Shaping a nanobody against SdhE

The starting design is a 126-residue nanobody with no settled position on its target, the FAD assembly factor SdhE from Thorsellia. Every effect described here is computed from a predicted structure, and nothing is measured.

The target sequence is MTTHTNDNPLTPDQRARVKWACRRGMKELDLALMPFFDYEYDDLSYDEQVDFIRLLEHPDPDLFNWLMNKGLPQDEALQATIELIQNKNKQRGAVPYA

The starting design is QVQLVESGGGLVQAGGSLRLSCAASGRTSGTYAVGWFRQAQGKEREFVATIYSRTGFTYYTNSVKGRFTISRDDATNTVYLQMNSLKPEDTAIYYCAALVSESGSDPDKQIFYDYWGQGTQVTVSS

Numbering runs sequentially along each chain and follows no antibody scheme. Replacements are always made in the binder, working from the template, the best design so far.

What do glutamate in place of Tyr52, in the CDR2 loop, and serine in place of Gly104, in CDR3, do to binding? Predicted binding becomes weaker. Neither design has a dependable pose, so contacts cannot explain why.

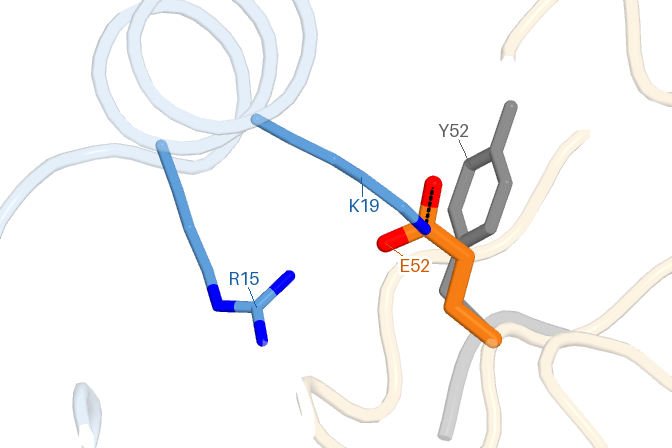
Glutamate in place of Tyr52 near target Arg15 and Lys19, with the old binder laid onto the new pose, the old side chain gray, the new orange and target residues blue. Here and below, any dashes link polar atoms that lie close in one sampled model; the discussion ignores those that don't recur across predictions.

Do leucine in place of Gly56 (CDR2) and arginine in place of Ser105 (CDR3) compromise recognition? No, predicted recognition improves, and this becomes the template. A defined pose emerges, with Leu56 against target Arg17 and Arg105 forming a salt bridge to target Asp51. Added nonpolar surface and complementary charge may both help.

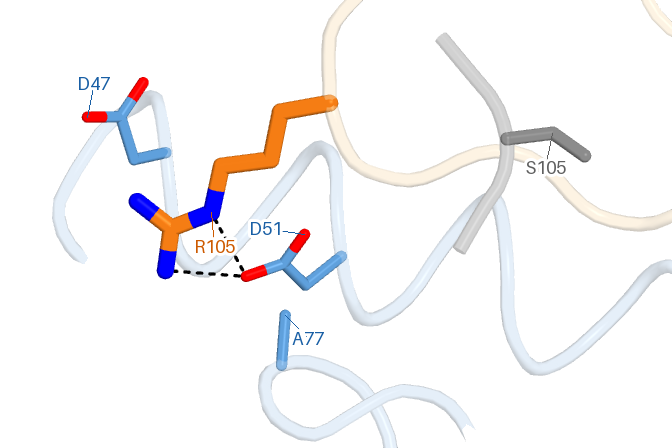
Arginine in place of Ser105 near target Asp47, Asp51 and Ala77, with the old binder laid onto the new pose.

Binder Tyr52 now lies against target Ile53, Arg54 and Glu57. In CDR3, Glu102 meets target His58 and Leu78, and Asp106 meets target Met1. Is a design with phenylalanine in place of Tyr52 and Glu102, and glycine in place of Leu56 and Asp106, a stronger binder? No, it is predicted to be far weaker. Its placement becomes uncertain, perhaps because the glycines remove packing and loosen the loops.

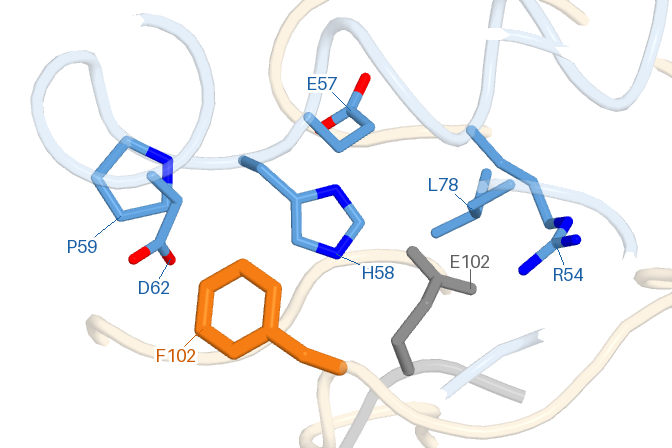
Phenylalanine in place of Glu102 near target His58 and Leu78.

In CDR2, Thr55 nestles against target Val18, Ile53 and Leu56 and hydrogen-bonds to target Glu57, while Lys109 in CDR3 grazes target Met1. How do tyrosine in place of Thr55 and phenylalanine in place of Lys109 affect binding strength? Computed strength decreases, and no clear pose remains. A large ring may not fit where threonine sits.

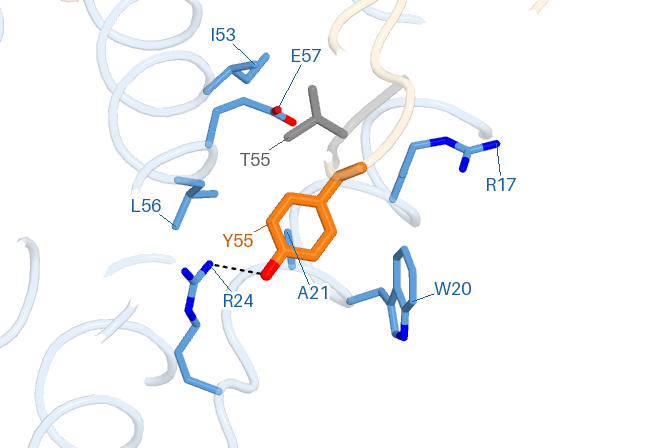
Tyrosine in place of Thr55 near target Ile53, Leu56 and Glu57.

Are isoleucine in place of Leu56 and serine in place of Asp106, which touch target Arg17 and Met1 respectively, an improvement on the template? No, they are a predicted step backward, leaving the pose unresolved. Isoleucine branches nearer the backbone and may fit less well, though either replacement could be responsible.

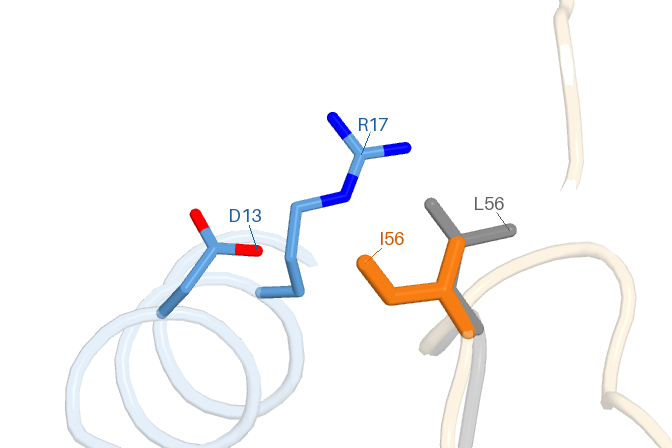
Isoleucine in place of Leu56 near target Asp13 and Arg17.

What follows from aspartate in place of Tyr52, the ring lying on target Ile53, Arg54 and Glu57? Modelled binding becomes much weaker, with no reliable pose. Aspartate probably gives up the ring's packing while bringing negative charge near target Glu57.

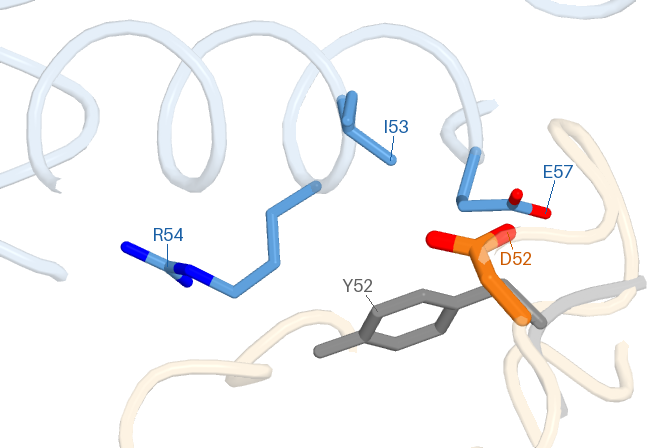
Aspartate in place of Tyr52, laid onto the earlier pose beside target Ile53, Arg54 and Glu57.

Tyr32, in CDR1, rests on target Glu57 and His58, while binder Thr55, Arg105 and Asp106 engage target Glu57, Asp51 and Met1 respectively. Do serine in place of Tyr32 and Thr55, histidine in place of Arg105 and glutamate in place of Asp106 compromise recognition? Yes, predicted recognition suffers badly, and the binder no longer settles. Reduced packing and a lost salt bridge are plausible causes.

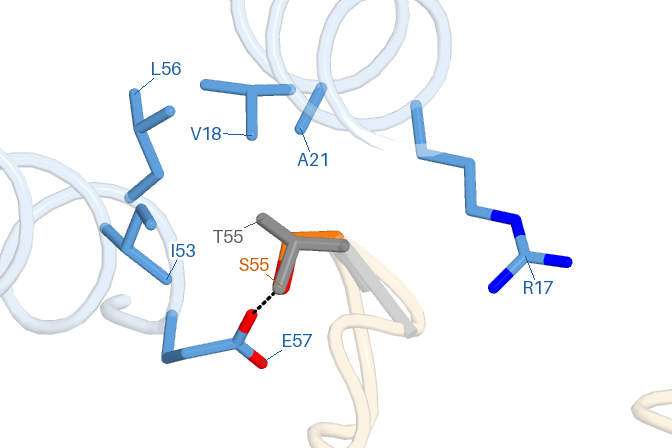
Serine in place of Thr55 near target Val18, Ile53, Leu56 and Glu57.

Phe57, in CDR2, covers target Leu10, Tyr46, Val50 and Ile53, sharing the last with binder Tyr52. In CDR3, Ser103 brushes target Arg54 and Asp75, and Asp106 touches target Met1. Do tryptophan in place of Tyr52, serine in place of Phe57, histidine in place of Ser103 and asparagine in place of Asp106 make a stronger binder? No, it is expected to be much weaker, and its position is unclear. Uncovering the hydrophobic patch is one likely contributor.

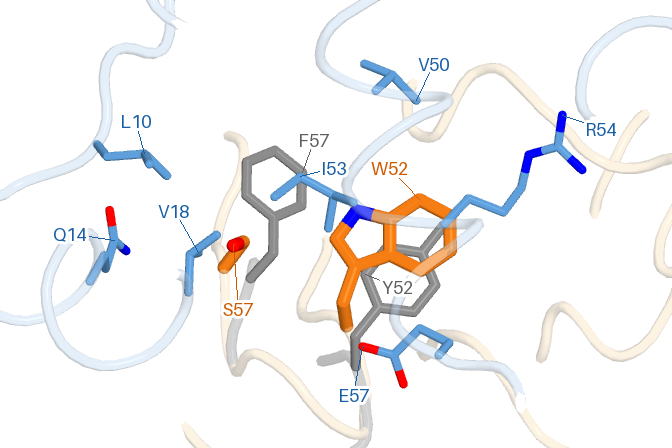
Serine in place of Phe57 and tryptophan in place of Tyr52 near target Leu10, Val50, Ile53 and Glu57.

The binder's own Arg54, in CDR2, makes backbone hydrogen bonds with target Arg17 and Glu57 and sits near the like-charged target Arg24. What is the impact of glutamine in place of both this arginine and the lightly engaged Ser103? Predicted binding strength falls sharply, with no trustworthy pose. Arginine's packing against target Glu57 may matter more than the nearby repulsion.

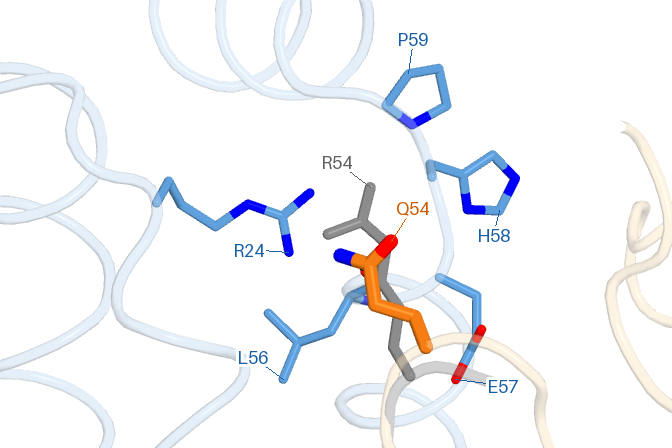
Glutamine in place of binder Arg54 near target Arg24 and Glu57.

Is phenylalanine in place of Tyr52, over target Ile53, Arg54 and Glu57, an improvement by itself? No, the prediction is roughly equal, and the template stays. The new ring touches the same residues, suggesting that the hydroxyl is dispensable.

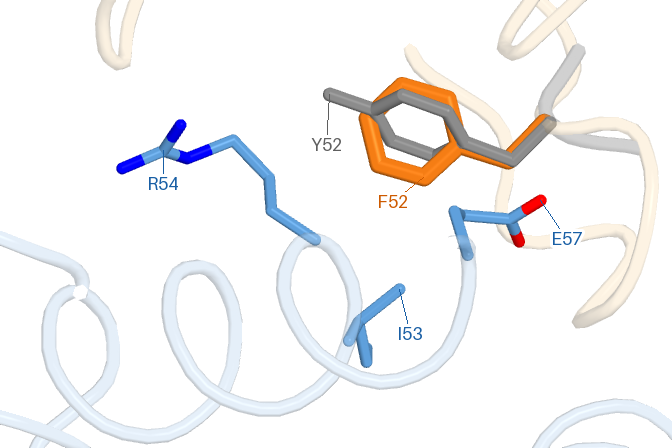
Phenylalanine in place of Tyr52 beside target Ile53, Arg54 and Glu57.

What does aspartate in place of binder Arg54, next to target Arg24 and Glu57, do to binding? Computed binding becomes far weaker, and the pose is undefined. Although an acid might complement target Arg24, this short one probably packs poorly and repels target Glu57.

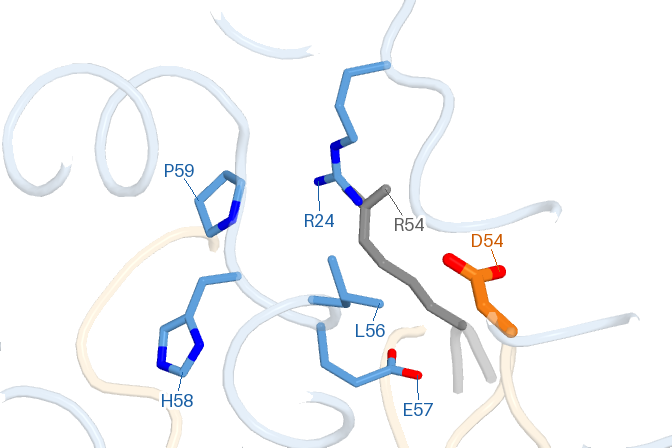
Aspartate in place of binder Arg54 near target Arg24 and Glu57.

Do arginine in place of Tyr32 and asparagine in place of Thr55, both partners of target Glu57, compromise recognition? Yes, modelled recognition is severely compromised, with no firm placement. Asparagine may not reproduce threonine's compact pairing of methyl and hydroxyl groups, but its effect is not isolated.

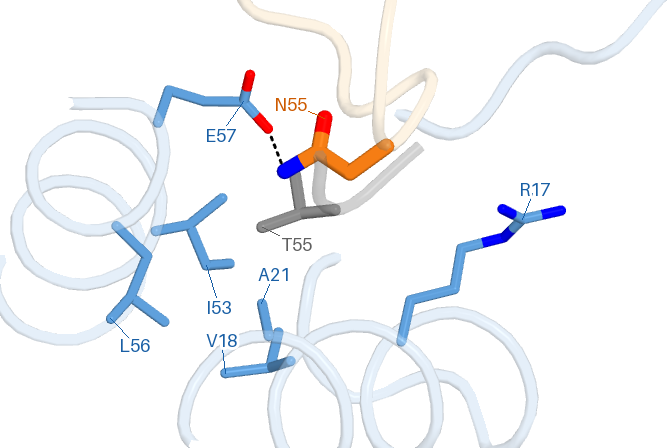
Asparagine in place of Thr55 near target Val18, Ile53 and Glu57.

Do phenylalanine in place of Tyr52, beside target Ile53, and threonine in place of Asp108, a CDR3 neighbor of target Met1, make a stronger binder? No, it is predicted to bind about as well, and neither is kept. The ring holds its contacts, Thr108 finds no lasting partner, and hydrogen bonds to target Gln14 and Arg54 disappear at little apparent cost.

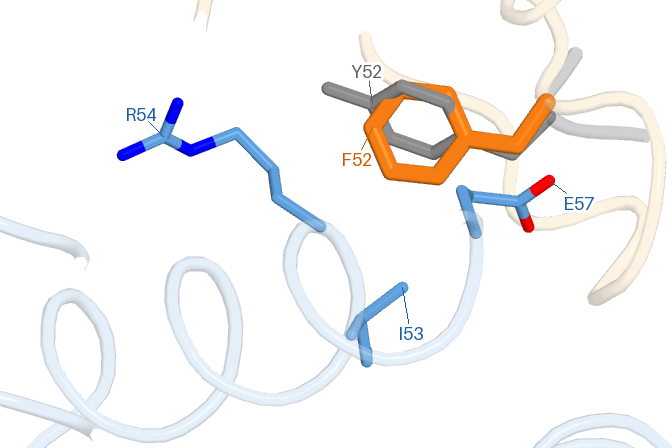
Phenylalanine in place of Tyr52 with target Ile53, Arg54 and Glu57.

How does aspartate in place of Phe57, the ring covering target Leu10, Tyr46, Val50 and Ile53, affect binding strength? Predicted strength drops steeply, and the binder has no clear seat. A small charged group is probably a poor match for this greasy surface.

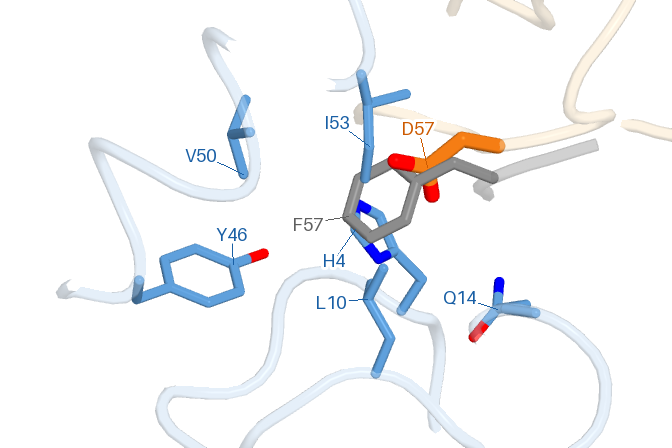
Aspartate in place of Phe57 near target Leu10, Tyr46, Val50 and Ile53.

Is phenylalanine in place of Pro107, a CDR3 residue without a consistent target contact, an improvement? Yes, a large predicted improvement, making this the template. Phe107 rests on target His4, binder Tyr59 engages target His4 and Asn8, and framework Tyr60 gains a backbone hydrogen bond to target Asn8. This hold on the target's N-terminal loop seems to outweigh lost backbone bonds to target Arg54 and Glu57.

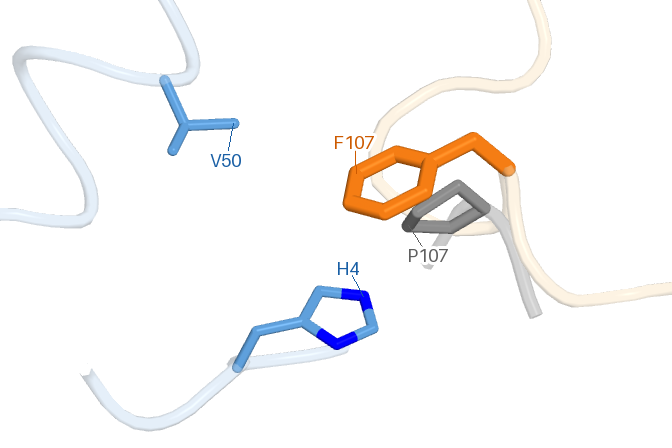
Phenylalanine in place of Pro107 near target His4 and Val50.

Binder Tyr32 now hydrogen-bonds to target His58, and binder Tyr52 touches target Arg54 and Glu57. What follows from phenylalanine in place of both? Predicted binding becomes stronger, and both join the template. Phe32 lies against target Glu57 and His58, and Phe52 also reaches target Ile53. Binder Ser53 regains its backbone bond to target Glu57, while Phe107 meets target Val50 and Arg54. Shedding the hydroxyls may let the loops sit more snugly on the helix.

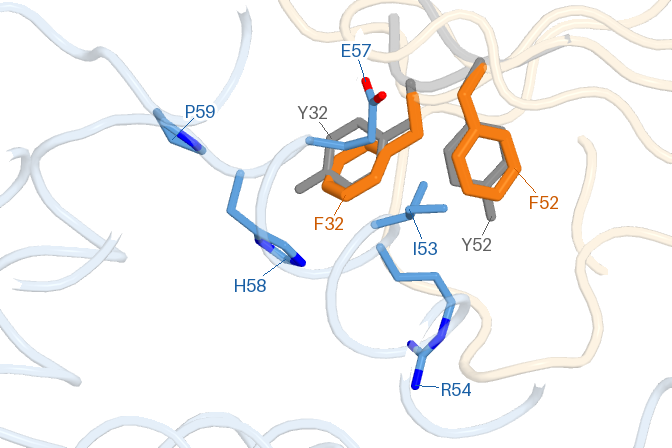
Phenylalanine in place of Tyr32 and Tyr52 near target Ile53, Glu57 and His58.

Phe32 contacts target Glu57 and His58, and Tyr59 (CDR2) contacts target His4 and Asn8. In CDR3, Ser101 has no regular partner, while Glu102 bonds to target Arg54 and His58 but lies near the like-charged target Asp75. Do lysine in place of Phe32, tryptophan in place of Tyr59, isoleucine in place of Ser101 and phenylalanine in place of Glu102 compromise recognition? No, predicted recognition improves, and all are carried forward.

Lys32 keeps the same partners, and Ile101 remains unengaged. Trp59 spreads over target Asn6, Asn8 and Tyr46, Phe102 covers target Arg54, Glu57 and His58, and framework Asn62 and Lys65 hydrogen-bond to target Asn6. Broader packing and less repulsion may repay the lost salt bridge, though no single replacement can take the credit.

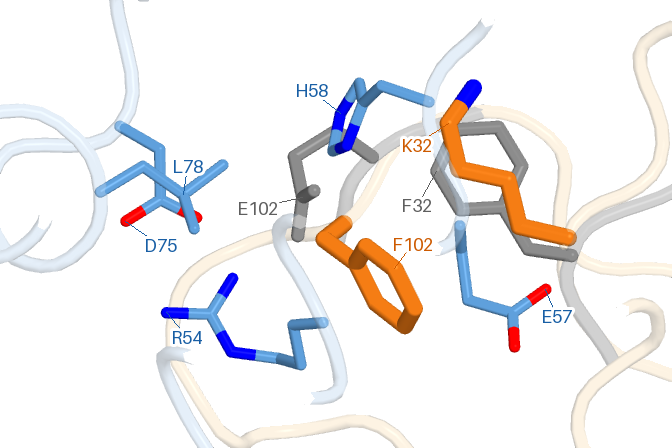
Phenylalanine in place of Glu102 and lysine in place of Phe32 near target Arg54, Glu57 and His58.

Leu56 leans on target Arg17, and Phe107 on target Val50 and Arg54. Do phenylalanine in place of Leu56 and arginine in place of Phe107 make a stronger binder? No, it is predicted to be far weaker. Phe56 still meets target Arg17, but Arg107 only skims target Val50, and contacts with target Asn8 are lost. Trading a ring for positive charge near target Arg54 is a plausible cause.

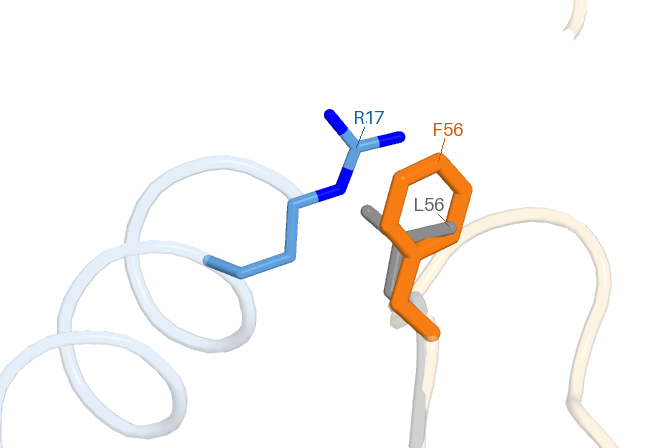
Phenylalanine in place of Leu56 beside target Arg17.

The best design overall is therefore the template carrying Lys32, Phe52, Leu56, Trp59, Ile101, Phe102, Arg105 and Phe107. It has a confidently modelled interface and is predicted to bind far better than the start.

Its sequence is QVQLVESGGGLVQAGGSLRLSCAASGRTSGTKAVGWFRQAQGKEREFVATIFSRTLFTWYTNSVKGRFTISRDDATNTVYLQMNSLKPEDTAIYYCAALVIFSGRDFDKQIFYDYWGQGTQVTVSS

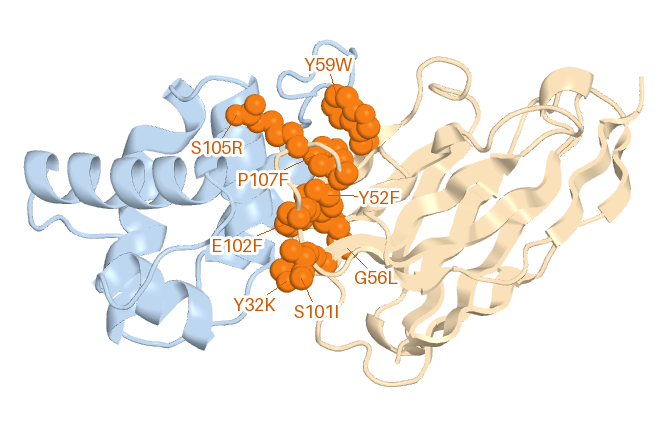
The whole final complex, with the target pale blue, the binder pale orange and side chains that differ from the start as orange spheres.

Against this target, the predictions favor a CDR2 loop seated on the helix that carries target Val50, Ile53 and Glu57. On the binder, that means phenylalanine or tyrosine at 52, arginine at 54, compact, hydrogen-bonding threonine at 55, leucine at 56 and phenylalanine at 57 over the hydrophobic patch. Around this core they favor a ring at 107, further aromatics at 59 and 102, and arginine at 105 facing target Asp47 and Asp51. Lysine or a ring can supply the packing at 32, and framework hydrogen bonds hold the target's N-terminal loop.

The evidence is clearest at binder positions 52, 54, 57 and 107, since the others change only in combination. The predictions argue most firmly against aspartate at 52, 54 or 57, and more tentatively against resizing Thr55 or putting positive charge at 107.